Side-chain swaps in a minibinder against a TrmB-domain protein

The surface covered by the binder lay mainly along two helices of the target, a TrmB N-terminal domain-containing transcription regulator from the TACK group. The helix near the start of the chain offered mostly hydrophobic side chains, while the long one near the end mixed them with charged groups. The binder was a 79-residue protein with three helices.

Target sequence: MVGTMNILSVALKLLGMGRGEERLARHIYRKCGCTVSEIEKELKISRRTIYKNLIKLVKVGIVRRIPSEVNGRLAYMYHPLSSKELADLIKSRLDEVLGREEDVDSGTG

Starting binder: SVEDLSPEELKLGRKIRLEILYAMKNAIDVFEEILKGDSPALDKKLDRILAFVEEKIDYMENPPKLKDYLKEGRKKIAQ

Co-folded model of the target and the binder:
Amino acid sequence: MVGTMNILSVALKLLGMGRGEERLARHIYRKCGCTVSEIEKELKISRRTIYKNLIKLVKVGIVRRIPSEVNGRLAYMYHPLSSKELADLIKSRLDEVLGREEDVDSGTG
Amino acid sequence: SVEDLSPEELKLGRKIRLEILYAMKNAIDVFEEILKGDSPALDKKLDRILAFVEEKIDYMENPPKLKDYLKEGRKKIAQ
């Protein structure tokens, strides 16, 4: 997808994601979805670090956690957003920031 | 420093921040419309829109002090 990695960079910066989250997000986006086991093997980072960064990415909405089934057992797949969904996420965050600025200006005393 | 700013200077600062936020939102709206076009010829324009938004995020995170803003204005007058 043209521009997906570039708009992902904008989203990561706007949402305050650090280098660990960025590395993980870029991997998930390039792979078009990953399990924790795949990330651990491919990036050679501990499961503790993976879960720490994944929790942040899922919480801010950059990555979607999808329940799936692998060999008859439940496992989570961590899936990218589309460019359209990333643009919507960025606008939603900008709306939140705009709302705070307008609240300061108008005051609700 | 912020404590040296007049109420009018503080209001101007908020107005500038709001204008930047609206400009970024508008830029992303344009990005979405161009993305629908599915044309490689527009890739450079998409990249420039995103670079604009990234630049404005950096500015919002590191806003210039009022004196730095006035210094930039003097440079433009001197040119």

All structures and binding effects here were computed rather than measured. Every swap was made in the binder, and each mutant was compared with the parent sequence, meaning the best design up to that point.

Mutant 1. With glutamate in place of Asn26, phenylalanine in place of Leu66 and lysine in place of Arg74, the binder was predicted to perform better than the parent sequence. None of these positions touched the target steadily before or after, so any effect was probably indirect. Elsewhere, binder Arg14 gained contact with target Val104, and binder Met24 with target Leu14. All three swaps were carried forward.

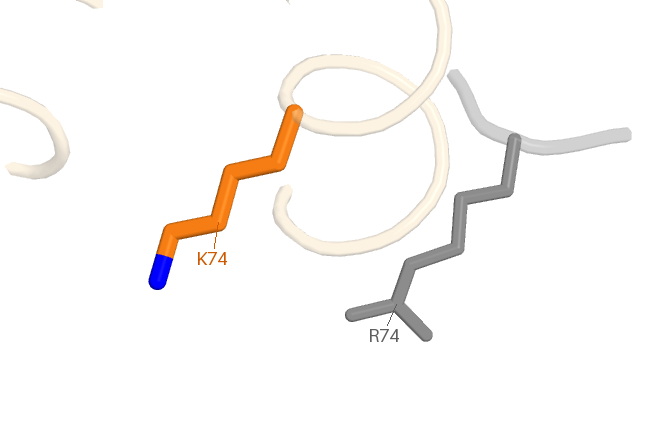
Lysine in place of Arg74, with the old binder laid onto the new pose and no target residue near enough to draw; close-ups show old side chains in gray, new ones in orange and target residues in blue. The close-ups each come from a single predicted structure, whose polar contacts are dashed; some don't hold up in repeat predictions, and the text doesn't count them.

Mutant 2. The computed effect of lysine in place of Leu12, tyrosine in place of Arg17 and tryptophan in place of Leu70 was strongly negative. No reliable bound arrangement emerged. Only Arg17 had held a steady contact, a salt bridge to target Glu101, but the three swaps could not be judged separately. The parent sequence stayed.

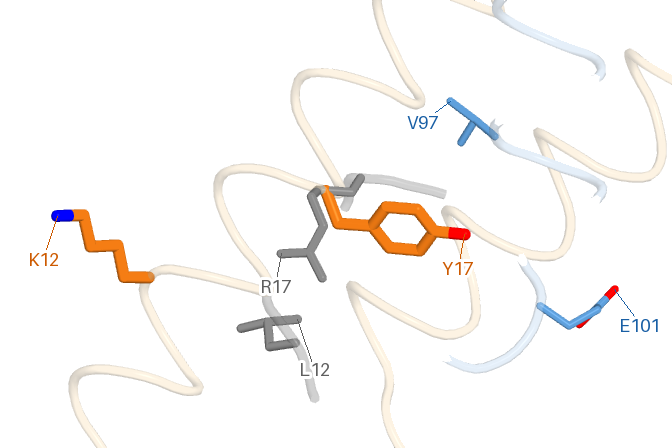
Tyrosine in place of Arg17 and lysine in place of Leu12, with target Val97 and Glu101.

Mutant 3. Methionine in place of Leu35, isoleucine in place of Asp43 and tryptophan in place of Leu70 made a stronger predicted binder. Leu35 had touched only target Ser83, whereas the longer methionine also reached Met1 and Lys84. The other two positions had made no steady contact, and now Ile43 met target Val2 and Trp70 lay against target Leu14. Covering more hydrophobic surface plausibly helped, though no single swap could claim the credit. This became the parent sequence.

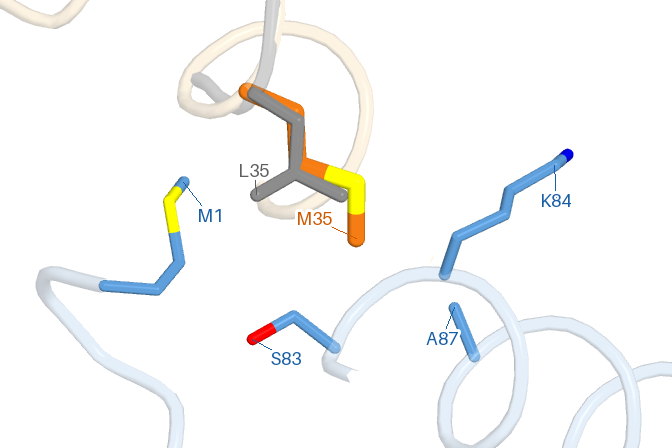
Methionine in place of Leu35, with target Met1, Ser83, Lys84 and Ala87.

Mutant 4. With proline in place of Ala27, valine in place of Ile43 and leucine in place of Gln79, the binder fared far worse in the prediction. Valine still touched target Val2, while leucine lost the glutamine's faint contact with target Arg93 and Arg100. Proline lacks the backbone NH that a helix needs and may have distorted the first helix. Consistent with that, binder Met24 lost target Ala11 and Ile90, and binder Ile28 lost target Ile7. Nothing was kept.

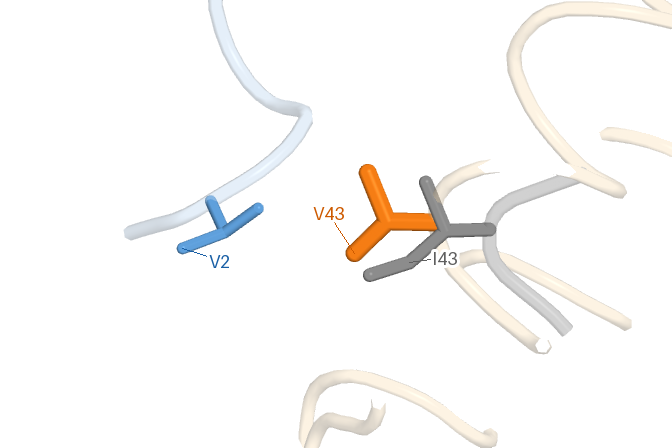
Valine in place of Ile43, beside target Val2.

Mutant 5. The predicted effect of phenylalanine in place of Leu21, valine in place of Ile28 and aspartate in place of Glu32 was neutral. The ring extended position 21 from target Leu98 to Leu94 and Val97, while the smaller valine lost target Ile7. Aspartate kept the salt bridge to target Lys91 and no longer sat near the like charge of target Asp88. Gains and losses may have cancelled, and the parent sequence stood.

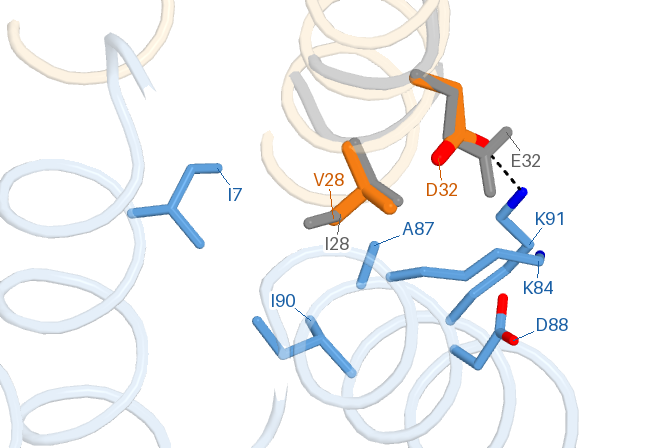
Valine in place of Ile28 and aspartate in place of Glu32, with target Ile7, Ala87, Asp88, Ile90 and Lys91.

Mutant 6. Lysine in place of Arg14, methionine in place of Ala27 and valine in place of Trp70 gave a weaker predicted binder, which was dropped. Arginine had formed salt bridges to both target Glu101 and Asp105; lysine kept the Asp105 bridge and a hydrogen bond to the Glu101 backbone. Valine fell short of target Leu14. Methionine added contacts with target Asn6, Ile7 and Val10, but its neighbor Met24 again lost target Ala11 and Ile90.

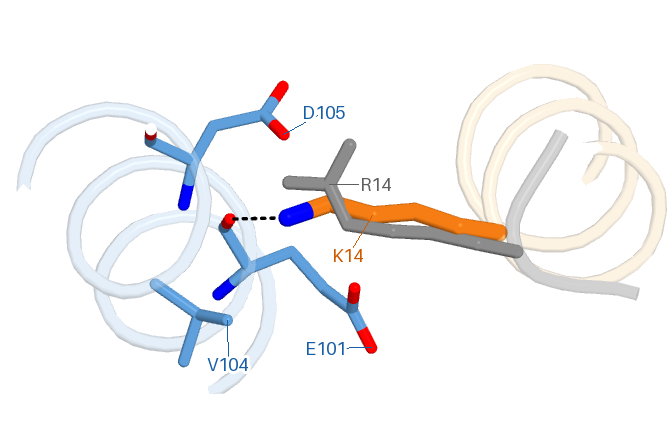
Lysine in place of Arg14, with target Glu101, Val104 and Asp105.

Mutant 7. Carrying tyrosine in place of Arg17 and threonine in place of Ile49, the binder was predicted to do far worse, and its position on the target became uncertain. Tyrosine could not replace the salt bridge to target Glu101. Ile49 had made no steady target contact, but a polar residue there might have loosened the binder's own fold. Neither swap was kept.

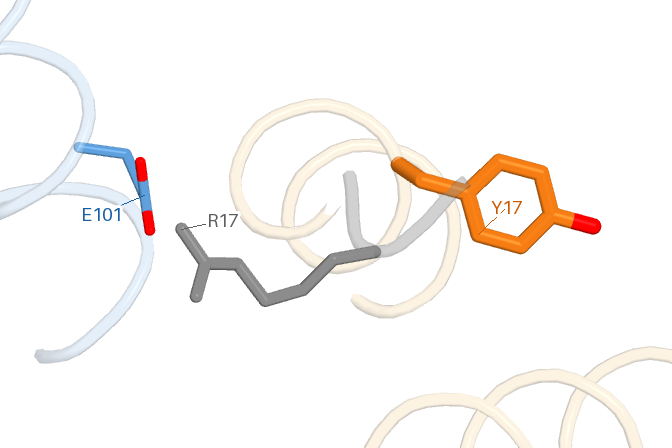
Tyrosine in place of Arg17 near target Glu101, with the mutant laid onto the earlier pose.

Mutant 8. The modelled effect of isoleucine in place of Ala27 and asparagine in place of both Asp29 and Asp47 was negative. Neutralizing position 29 removed a salt bridge to target Lys91, and position 47 lost its slight contact with target Asn6. Ile27 reached target Val10, yet binder Met24 lost target Ala11 and Ile90, as with every replacement of Ala27. That hinted that alanine left room for its neighbors to settle. The parent sequence was retained.

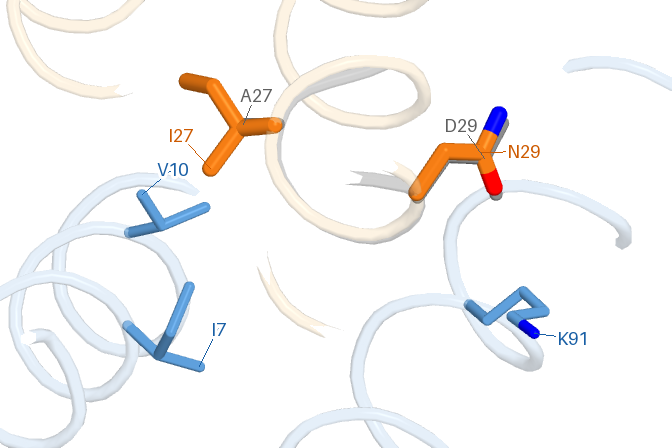
Isoleucine in place of Ala27 and asparagine in place of Asp29, with target Ile7, Val10 and Lys91.

Mutant 9. Methionine in place of Tyr22 and valine in place of Ile28 gave an equally effective binder in the model. Methionine rested on target Leu98 as tyrosine had. Valine again lost target Ile7 while holding Ala87, Ile90 and Lys91, and binder Met24 picked up Ile7, perhaps compensating. The swaps were not adopted.

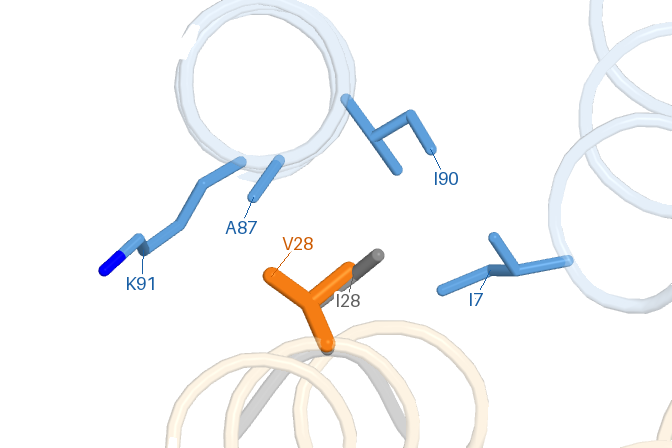
Valine in place of Ile28, with target Ile7, Ala87, Ile90 and Lys91.

Mutant 10. With tyrosine in place of Arg17 and serine in place of Pro63, the binder was predicted to outperform the parent sequence. Position 17 traded its salt bridge to target Glu101 for packing against Val97, and binder Leu21 gained target Leu94 and Val97. Position 63, in a loop, had no steady target contact either way. The same tyrosine had appeared in mutants 2 and 7, so those losses probably depended on the accompanying swaps. Both changes entered the parent sequence.

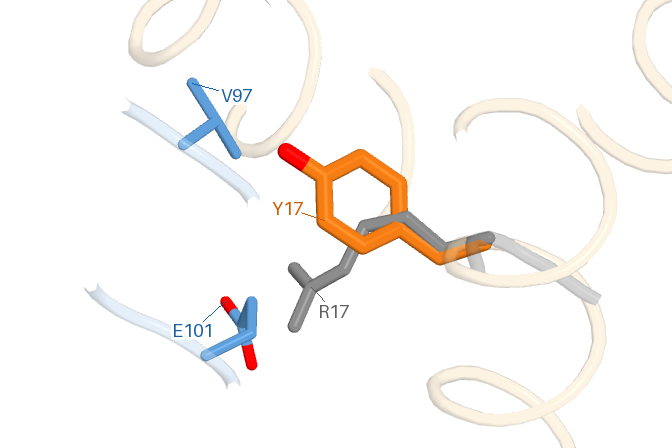
Tyrosine in place of Arg17, with target Val97 and Glu101.

Mutant 11. The computed effect of arginine in place of Tyr17, tyrosine in place of Phe31 and leucine in place of Met35 was neutral. Arginine restored the bridge to target Glu101, while binder Leu21 lost target Leu94 and Val97. The new hydroxyl at position 31 allowed hydrogen bonds to target Thr4 and Ser83, but positions 31 and 35 both lost target Met1. Polar contacts seemed to offset the lost packing, and the parent sequence remained.

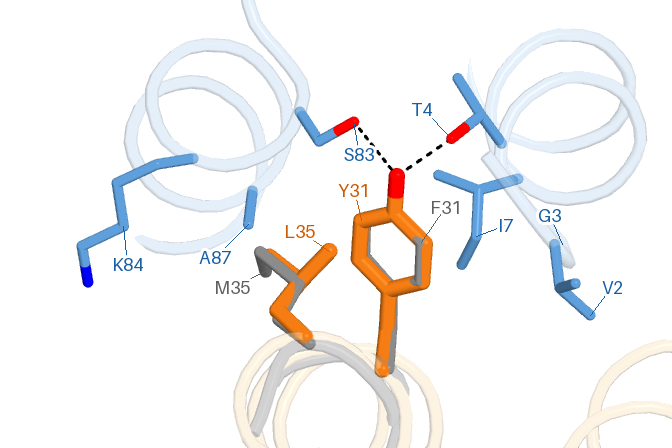
Tyrosine in place of Phe31 and leucine in place of Met35, with target Thr4, Ile7, Ser83, Lys84 and Ala87.

Mutant 12. Asparagine in place of Asp47 and methionine in place of Lys74 made an equally good predicted binder. Asparagine hydrogen-bonded to target Asn6, which aspartate had only grazed, and methionine lay against target Gly16 just as lysine had. Neither charge appeared essential, and neither swap was carried forward.

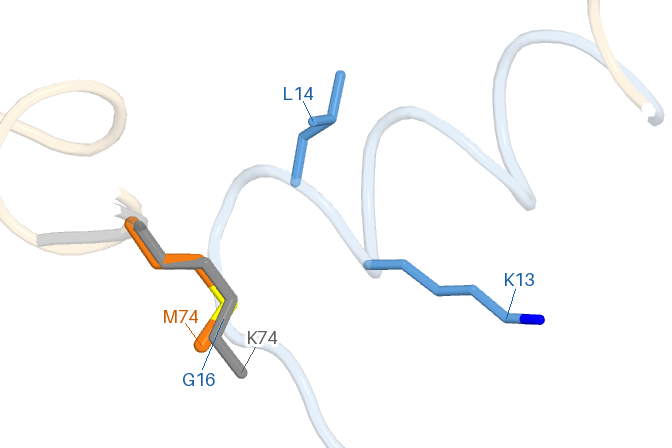
Methionine in place of Lys74, with target Lys13, Leu14 and Gly16.

Mutant 13. With asparagine in place of Arg14, tryptophan in place of Met24 and methionine in place of Ile34, predicted binding was far worse, with no dependable complex. Asparagine lacked the charge to pair with target Glu101 and Asp105. Met24 had fitted among target Val10, Leu14, Ile90 and Leu94, where a large rigid ring probably had little room. Ile34 had only brushed target Met1 and Val2. The mutant was discarded.

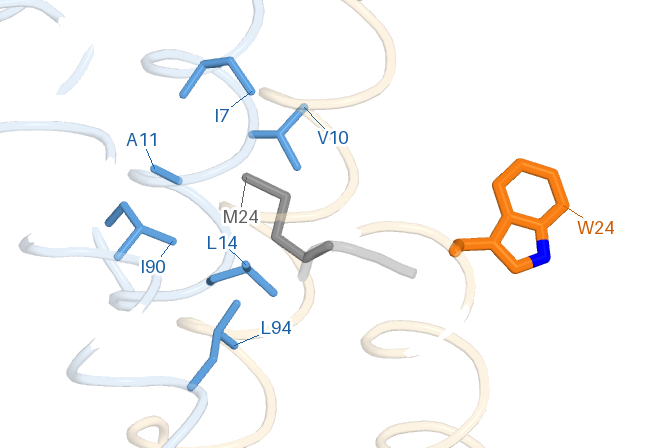
Tryptophan in place of Met24, laid onto the earlier pose, with target Val10, Leu14, Ile90 and Leu94.

Mutant 14. The predicted effect of isoleucine in place of Glu32 and valine in place of Asp47 was strongly negative, leaving the binding mode unresolved. Isoleucine removed the repulsion from target Asp88 but also the means to pair with Lys91. Asp47 had made only glancing contact with target Asn6. Both replacements were beta-branched, which helices tend to disfavor, so the fold may have suffered too. Neither was kept.

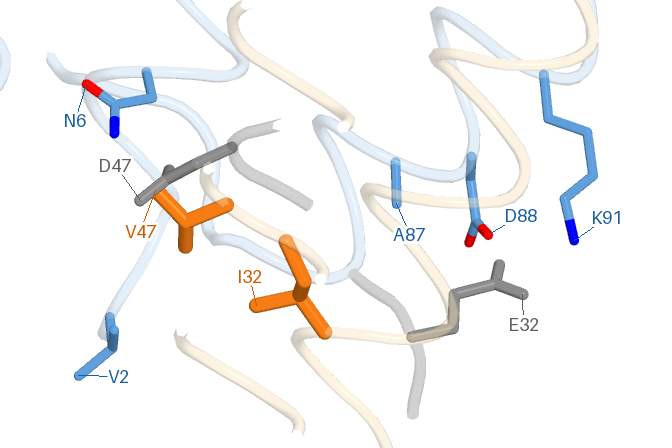
Isoleucine in place of Glu32 and valine in place of Asp47, laid onto the earlier pose, with target Asn6, Asp88 and Lys91.

Mutant 15. Isoleucine in place of Leu18, lysine in place of Met24 and isoleucine in place of Glu32 produced a much weaker predicted binder that could not be placed reliably. Leu18 had leaned on target Glu101. Lysine at position 24 would have put a charge into a hydrophobic pocket, a likely penalty on top of losing the acid facing target Lys91. The parent sequence stayed.

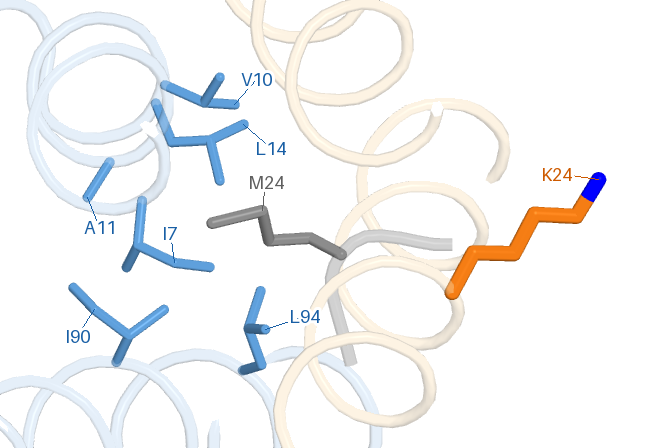
Lysine in place of Met24, laid onto the earlier pose, with target Val10, Leu14, Ile90 and Leu94.

Mutant 16. With arginine in place of Tyr22 and leucine in place of Met35, the binder was modelled as on par with the parent sequence. Arginine still touched target Leu98, presumably through its aliphatic stem, and leucine this time matched methionine's contacts with target Met1, Ser83 and Lys84. Both positions looked tolerant, but the swaps were not adopted.

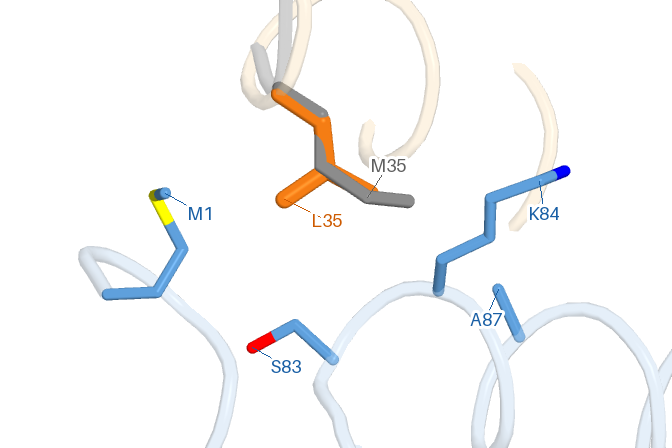
Leucine in place of Met35, with target Met1, Ser83, Lys84 and Ala87.

Mutant 17. The computed effect of lysine in place of Arg14 and arginine in place of Leu50 was strongly negative. The binder moved to a different pose in which neither residue touched the target steadily. Leu50 had covered target Asn6, Ile7 and Val10, a largely nonpolar patch poorly suited to a charge. Since Lys14 had kept its place in mutant 6, Arg50 was the likelier cause. Both were rejected.

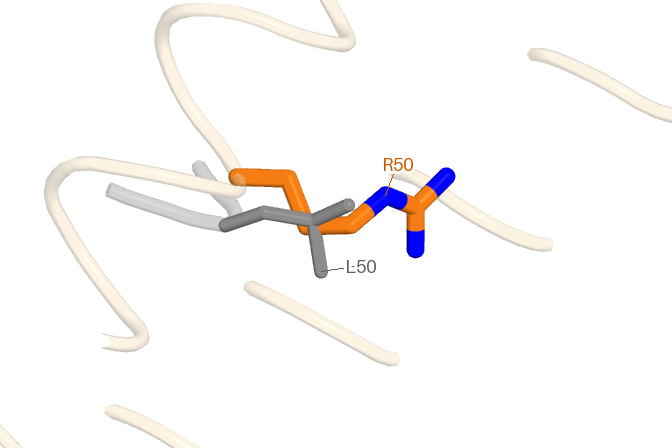
Arginine in place of Leu50, with the old binder laid onto the new pose and no target residue near enough to draw.

Mutant 18. Glutamine in place of Leu21, tryptophan in place of Lys25 and methionine in place of Ala78 gave a weaker predicted binder. Glutamine lost target Val97 and set a polar group beside Leu94 and Leu98. Tryptophan spread over target Lys91, Leu94 and Asp95 but gave up the salt bridge to Asp95. Methionine kept target Leu15 and added Met17, while the backbone hydrogen bond to target Arg93 disappeared. The extra packing apparently did not cover these losses, and nothing was kept.

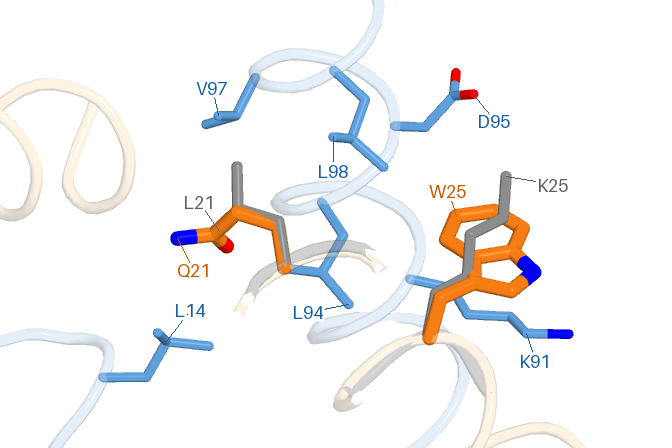
Glutamine in place of Leu21 and tryptophan in place of Lys25, with target Lys91, Leu94, Asp95, Val97 and Leu98.

Mutant 19. With tyrosine in place of Arg14, leucine in place of Phe31 and lysine in place of Glu32, the binder was predicted to perform far worse and found no convincing fit. The swaps removed the charge facing target Glu101 and Asp105, shrank the side chain covering target Met1, Gly3, Thr4, Ile7, Ser83 and Ala87, and set a positive charge against target Lys91. Any of these could have mattered, and the parent sequence stood.

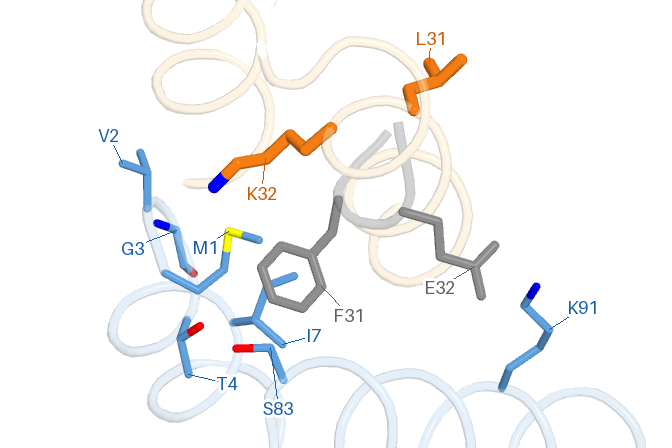
Leucine in place of Phe31 and lysine in place of Glu32, laid onto the earlier pose, with target Met1, Thr4, Ile7, Ser83 and Lys91.

The best design overall was mutant 10, which also carried the swaps of mutants 1 and 3. It was predicted to bind far better than the starting design, with a confidently modelled interface.

Final binder: SVEDLSPEELKLGRKIYLEILYAMKEAIDVFEEIMKGDSPALIKKLDRILAFVEEKIDYMENSPKFKDYWKEGKKKIAQ

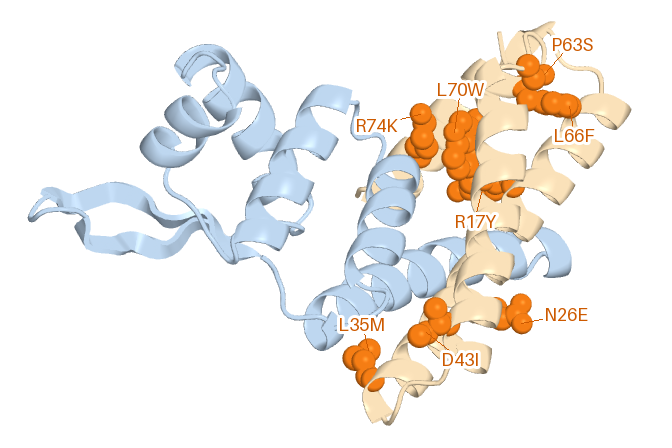
The whole final complex, with the target in pale blue, the binder in pale orange and side chains that differ from the start as orange spheres.

For this target, the predictions favored a hydrophobic center spanning both helices. On the binder, that meant flexible Met24 in the pocket of target Val10, Leu14, Ile90 and Leu94, leucine or phenylalanine at 21, isoleucine or valine at 28, an aromatic ring at 31 and Leu50 over target Ile7 and Val10. Binder Ile43 and Trp70 extended the coverage to target Val2 and Leu14.

Around that center, they favored matched charges: binder Arg14 against target Glu101 and Asp105, binder Lys25 against target Asp95, and acids at binder positions 29 and 32 against target Lys91. Binder positions 17, 22, 35 and 74 allowed more than one kind of side chain.

The changes to avoid, by prediction, were a charge at binder position 24 or 50, a bulky ring at 24, replacing Ala27 or Arg14, and removing the acid at 32. Each was tried only alongside other swaps, so these remained inferences.